Designing a nanobody against a gamma-butyrobetaine hydroxylase-like domain

A surface built mostly from beta strands poses a mixed chemical problem. A binder must cover hydrophobic side chains while leaving the backbone groups, amides and charges among them with partners or access to water. Here that surface belongs to a gamma-butyrobetaine hydroxylase-like N-terminal domain-containing protein from Pseudomonadota, and the binder is a 120-residue nanobody. All structures and binding effects described here are computed, not measured.

Target sequence: MCPDKPYEPWPDNIIYEASDRLLVIKFNSGEEFNLPAEYLRVESPSAEVMGHNGKKNIVYGRKFVGITNIEEVGNYAVRLIFDDLHDTGIYTWERLYELGQGYSENWKRYISELDKKGLSREP

Starting nanobody: DVQLVESGGGLVQAGGSLRLSCAASGFSFRILVKYWGRQAPGKGREWVSFITGDSDRTAYASSVKGRFTISRDNAKNTLYLQMNNLKPEDTALYYCAKGFTVVPENPDSWGQGTQVTVSS

Predicted starting complex, target first:
Amino acid sequence: MCPDKPYEPWPDNIIYEASDRLLVIKFNSGEEFNLPAEYLRVESPSAEVMGHNGKKNIVYGRKFVGITNIEEVGNYAVRLIFDDLHDTGIYTWERLYELGQGYSENWKRYISELDKKGLSREP
Amino acid sequence: DVQLVESGGGLVQAGGSLRLSCAASGFSFRILVKYWGRQAPGKGREWVSFITGDSDRTAYASSVKGRFTISRDNAKNTLYLQMNNLKPEDTALYYCAKGFTVVPENPDSWGQGTQVTVSS
Repeated sequence: MCPDKPYEPWPDNIIYEASDRLLVIKFNSGEEFNLPAEYLRVESPSAEVMGHNGKKNIVYGRKFVGITNIEEVGNYAVRLIFDDLHDTGIYTWERLYELGQGYSENWKRYISELDKKGLSREP
Repeated sequence: DVQLVESGGGLVQAGGSLRLSCAASGFSFRILVKYWGRQAPGKGREWVSFITGDSDRTAYASSVKGRFTISRDNAKNTLYLQMNNLKPEDTALYYCAKGFTVVPENPDSWGQGTQVTVSS
């Protein structure tokens, strides 16, 4: 672990491709992530998803969720507003970068959790 | 504090050229999709052009395609619209805006506008 100057993720480009329901983010590292709206919805950092007692509430039935609006929060984050009316998630640049890097593993874990609970991505 | 400020408008003869500028403050200008729109007298606002944060994608309304070129200089936080072969129907108040989609239904914000008047 090298703490003397950790990488501070900063986006060079953010665009939402509505037809594909993808948030496309290019970071100053040169990395580009295509993040499905469903993925961002189920990994929302809001209290609803994180739970009140530290238990994570699993979000399901969101296969076709889209983003309807994106609001800047200062110069460090965005609030994503979804068409299921979820609007309480604030995604910092660092969080978006973590979500991008962890997409494959987080998604696989999410699908496994759905299977274990007998839940579905279908609305 | 300053959002978006358009400049470079004016009176020009048909066939002429103008270059519009849109100055912005704040870091978000560099990462967002930027747009030019215009509003002719007695008409609604119409979309003209967009450019992505990294300039990787651009697009134009059919009425201006081939004549107008959108560009950006992120180091100067400035958006440009080069307008060539201007026609009287290009007469309008031109606005810049920012947002997160390639087809802006509700742009995050618009500037005050700069007037372009094309005489025949």

Numbering runs sequentially along each chain, not by an antibody scheme. All three binding loops, CDR1, CDR2 and CDR3, meet the target in the starting model. Each mutant is made from and compared with the baseline, the best design so far.

1. With F27W and V33A, binding is expected to stay about level with the baseline. In CDR1, Trp27 keeps the phenylalanine's contacts with target Trp10, Asn75 and Trp93 and also reaches Glu72 and Gly74. Ala33 largely gives up the valine's packing against target Ile15, which binder Phe50 now touches. Gains and losses may cancel, and neither mutation is kept.

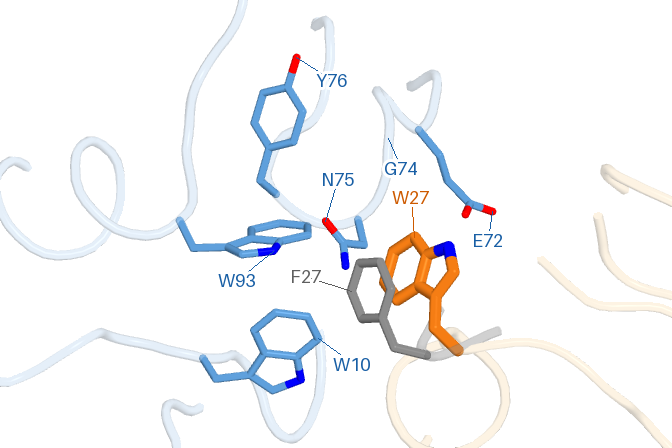
F27W beside target Trp10, Asn75 and Trp93, with the old side chain gray, the new one orange and target residues blue. Each close-up shows one of several predicted models, with close polar atoms joined by dashes; the description keeps to bonds found in a majority of the models.

2. When T101M is introduced, the predicted complex is about as tight as before. Either side chain at this CDR3 position rests against target Tyr16. Contacts shift elsewhere: among other changes, binder Arg30 meets target Asp12, while binder Ile31 loses its backbone hydrogen bond to target Ile14. The longer side chain seems to bring no net benefit, so Thr101 stays.

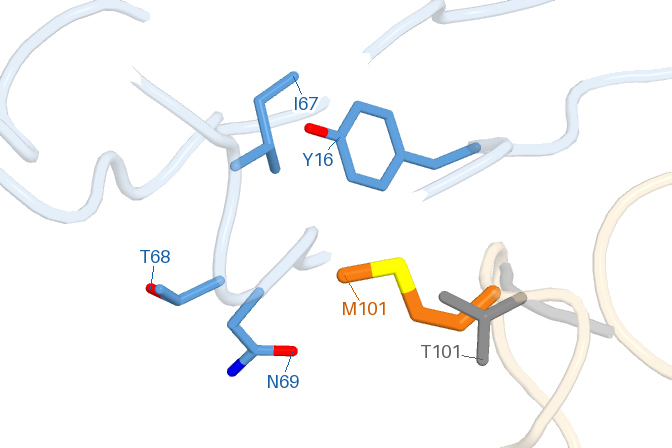
T101M near target Tyr16, Ile67, Thr68 and Asn69.

3. G53S weakens predicted binding. Gly53 in CDR2 hydrogen-bonds through its backbone to target Asn13, whereas the serine mutant cannot be placed reliably on the target. Glycine fits tight spaces and adopts backbone angles that other residues resist, and either property could matter here. Gly53 is retained.

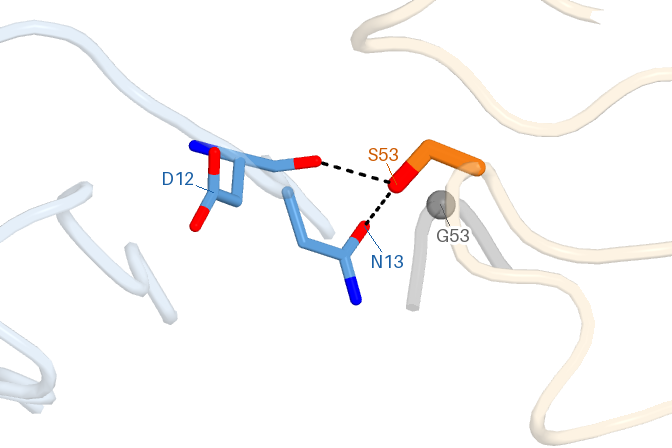
G53S beside target Asp12 and Asn13.

4. The G53I mutant is predicted to associate less readily than the baseline. No dependable arrangement emerges to show what becomes of the bond to target Asn13. Since small, polar serine and bulky, hydrophobic isoleucine both do worse, the difficulty may lie in having a side chain at all. The baseline stands.

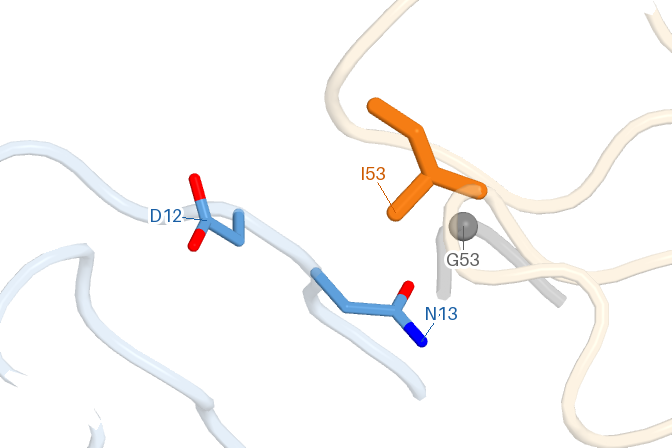
G53I beside target Asp12 and Asn13.

5. With S28N, the modelled binder appears to hold the target about as tightly. In CDR1, both serine and asparagine lie against target Glu72 and hydrogen-bond to it. A hydroxyl and an amide can each donate to a carboxylate, which probably explains the tie. Ser28 remains.

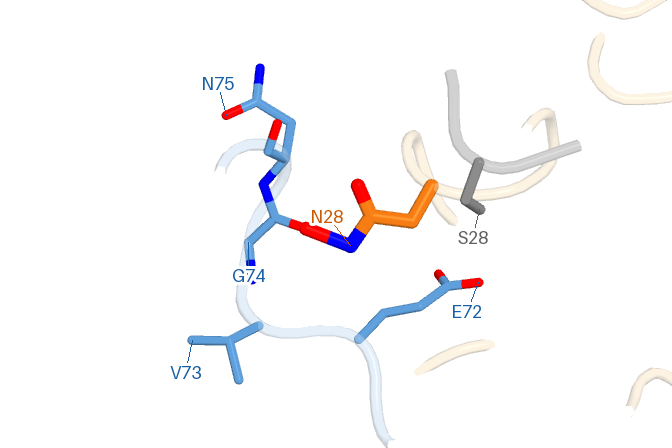
S28N near target Glu72, Val73, Gly74 and Asn75.

6. Once F27H and G53K are combined, binding is expected to decrease. In the baseline, binder Phe27 lies against target Trp10, Asn75 and Trp93, and Gly53 bonds to target Asn13; the mutant's placement is uncertain. Losing glycine could suffice to explain this, so the effect of the more polar histidine ring is unknown. Both mutations are dropped.

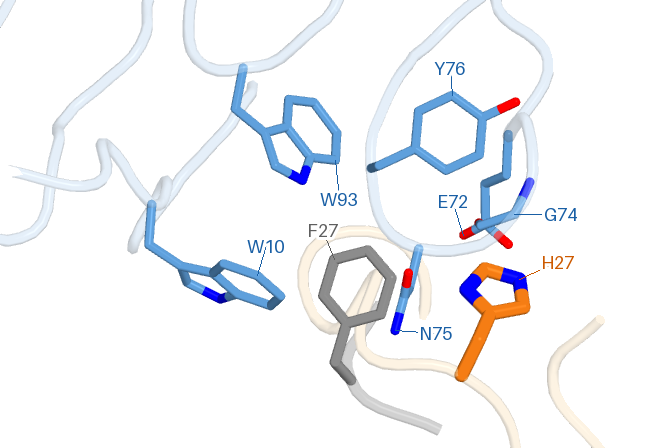
F27H, laid onto the earlier design's pose, near target Trp10, Asn75 and Trp93.

7. When F100N is introduced, the predicted complex is far weaker. Phe100 in CDR3 packs against target Ile70 and pairs its backbone with that of target Tyr16, but the mutant has no trustworthy binding geometry. Asparagine offers the same backbone groups, so the loss of the large hydrophobic ring is the likelier cause. Phe100 stays.

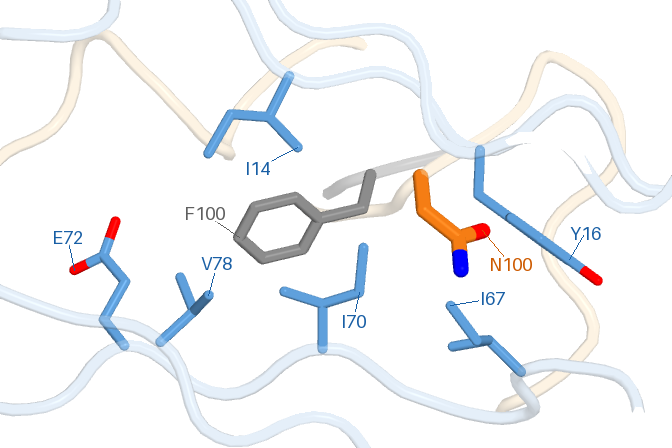
F100N among target Ile14, Tyr16, Ile70 and Val78.

8. L32N with F100H weakens predicted binding. The baseline's Leu32, in CDR1, touches target Glu72, and its Phe100 touches target Ile70; the new contacts cannot be assigned with confidence. Histidine keeps a ring but may be too polar for this patch, although L32N could share the blame. Neither is carried forward.

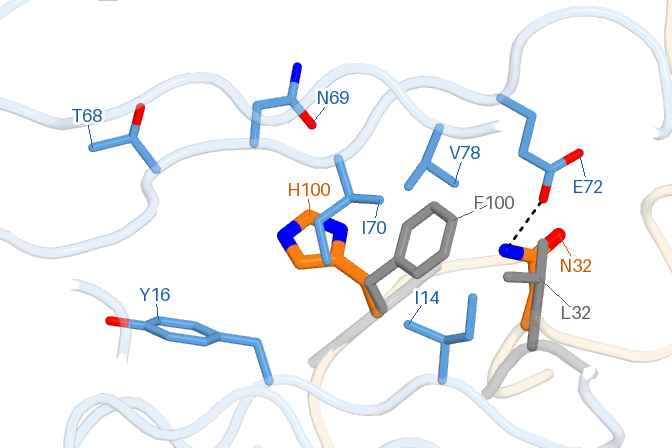
F100H and L32N near target Ile14, Tyr16, Ile70 and Glu72.

9. The V102T mutant is predicted to associate more readily and becomes the baseline. Threonine keeps valine's branched shape and its packing from CDR3 against target Ile15, while exchanging a methyl for a hydroxyl. Elsewhere, binder Ser28 loses its hydrogen bond to target Glu72. These contacts do not explain the gain.

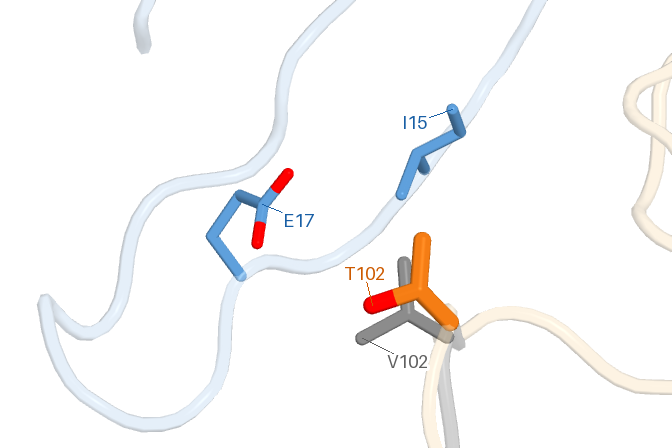
V102T beside target Ile15 and Glu17.

10. With G53Y and D56E, the modelled binder appears to hold the target far less tightly. Before these CDR2 mutations, Gly53 bonds to target Asn13, and Asp56 only grazes target Asn13 and Lys26. Afterwards there is no convincing docked structure. A large ring replacing glycine is a plausible cause, but D56E is not tested separately. Both are discarded.

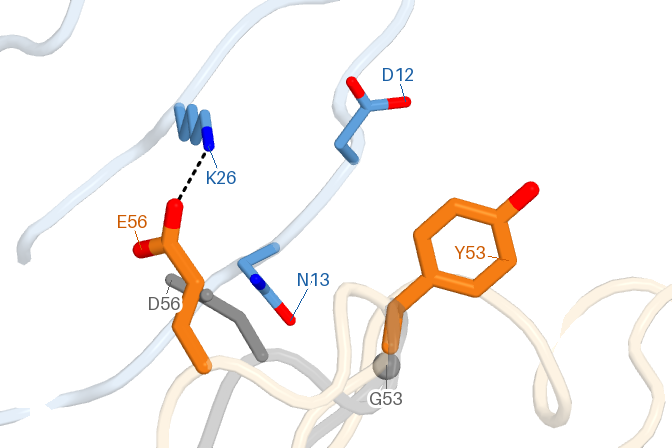
G53Y and D56E near target Asp12, Asn13 and Lys26.

11. Once F29K and T101V are made, binding is expected to fall sharply. Phe29 in CDR1 only brushes target Glu72, Thr101 rests on target Tyr16, and the mutant's position is unresolved. Phe29 might support the shape of its loop, or the Thr101 hydroxyl might matter, though the tolerance of methionine there argues against the latter. The baseline is unchanged.

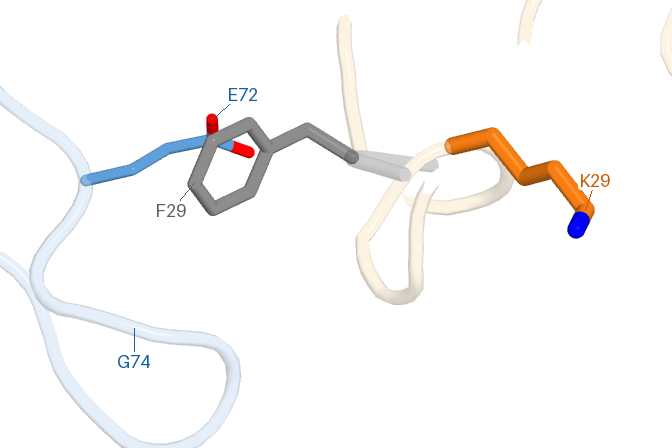
F29K near target Glu72 and Gly74.

12. When F100P is introduced, the computed complex is much weaker. In the current baseline, Phe100 contacts target Tyr16, Thr68, Asn69 and Ile70 and keeps its backbone bond to Tyr16. The mutant cannot be positioned with confidence. Proline removes the aromatic ring and the backbone NH and constrains the loop, any of which could hurt. Phe100 is kept.

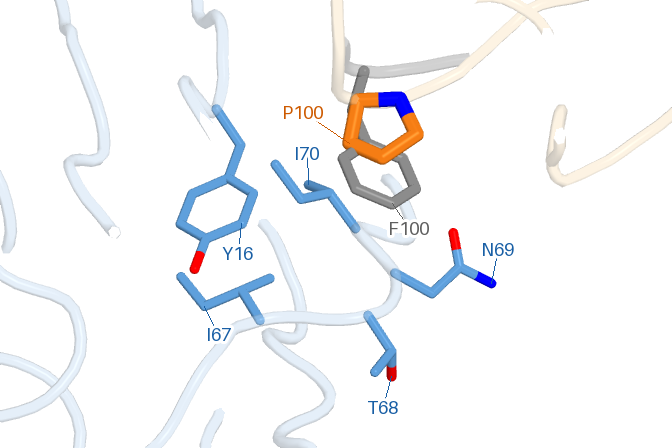
F100P beside target Tyr16, Thr68, Asn69 and Ile70.

13. D108S weakens predicted binding. Asp108 in CDR3 makes only glancing contact with target Asn69, and serine makes no lasting contact at all. Binder Leu32 also loses its packing against target Ile14. The aspartate may help position the loops, since its direct contact seems too slight to explain the loss. Asp108 remains.

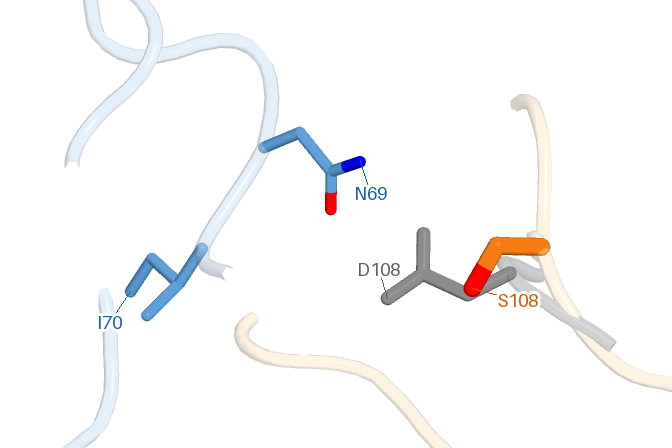
D108S near target Asn69 and Ile70.

14. The K34M mutant is predicted to associate more readily, and the mutation joins V102T in the baseline. Neither lysine nor methionine at this CDR1 position touches the target consistently. Elsewhere, binder Ser28 regains its hydrogen bond to target Glu72, binder Phe100 trades packing against target Tyr16 for Ile14, and binder Leu32 loses its packing against target Ile14 and Glu72. The benefit is probably indirect, with an uncharged side chain letting the loops settle differently.

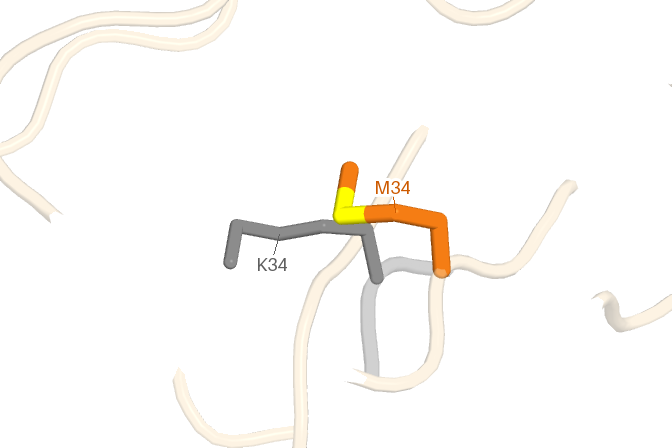
K34M, with no target residue close enough to be drawn.

15. With I31F and V33I, the modelled binder appears to bind about as tightly as the baseline. In CDR1, Phe31 preserves the isoleucine's contacts with target Pro11, Asp12, Ile14 and Trp93, including the backbone bond to Ile14, and adds Asn13. Ile33 packs against target Ile15, which valine only skims in this baseline. The added contact brings no clear advantage, and the pair is not adopted.

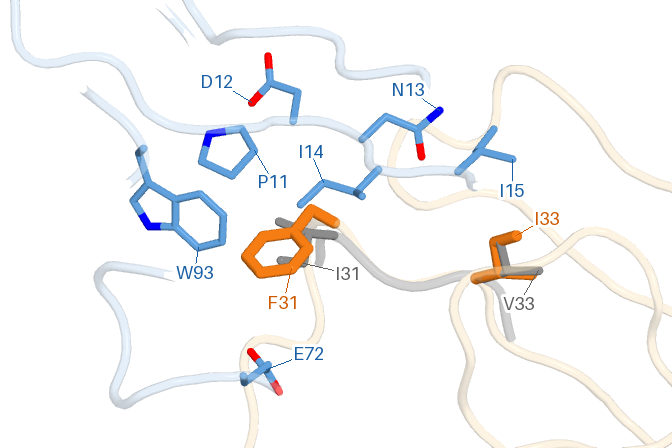
I31F and V33I near target Pro11, Asn13, Ile14, Ile15 and Trp93.

16. Once I31F is paired with D56S, binding is expected to increase, and both mutations are kept. Phe31 again adds target Asn13 to the isoleucine's contacts. In CDR2, Ser56 lightly touches that same asparagine, whereas Asp56 has no persistent contact. The contrast with the previous mutant suggests that D56S helps, perhaps by removing a negative charge near a partly acidic site, or that V33I masks a benefit of I31F. Neither mutation is tested alone, so the credit belongs to the pair.

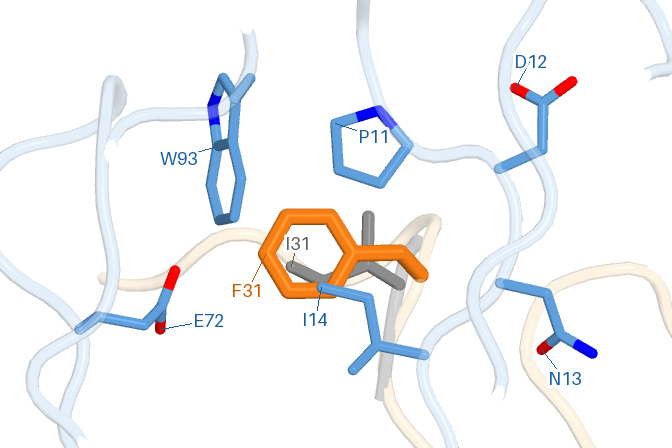
I31F among target Pro11, Asp12, Asn13, Ile14 and Trp93.

The best design of the series carries I31F, K34M, D56S and V102T. It is predicted to bind far better than the starting nanobody, with moderate confidence in the modelled interface.

Final nanobody: DVQLVESGGGLVQAGGSLRLSCAASGFSFRFLVMYWGRQAPGKGREWVSFITGDSSRTAYASSVKGRFTISRDNAKNTLYLQMNNLKPEDTALYYCAKGFTTVPENPDSWGQGTQVTVSS

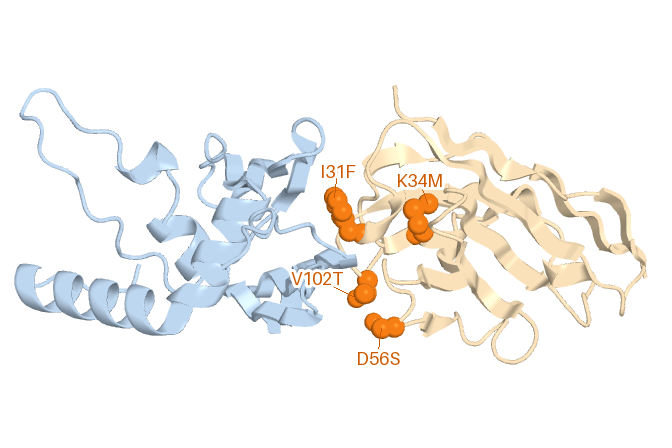
The whole final complex, with the target pale blue, the binder pale orange and the side chains changed by I31F, K34M, D56S and V102T as orange spheres.

The predictions favor a binder that hydrogen-bonds along the target's strand and covers the hydrophobic residues beside it. The backbones of binder Phe31, Gly53 and Phe100 bond to target Ile14, Asn13 and Tyr16, respectively. Position 100 favors phenylalanine against target Ile14 and Ile70, position 31 accommodates isoleucine or phenylalanine against target Pro11, Ile14 and Trp93, and position 53 favors glycine. Polar partners surround this core in the final model: binder Arg30, Asp54 and Arg57 form salt bridges with target Asp12, Lys26 and Glu17, respectively, and a small hydrogen-bond donor at position 28 meets target Glu72.

Beyond the core, the predictions favor methionine over lysine at binder position 34, threonine over valine at 102, aspartate over serine at 108, and Ser56 in company with Phe31. They disfavor adding a side chain at 53, placing a polar residue or proline at 100, and combining F29K with T101V. The mutants with larger side chains at 27, 28, 33 or 101 suggest that extra bulk is no guarantee of tighter predicted binding.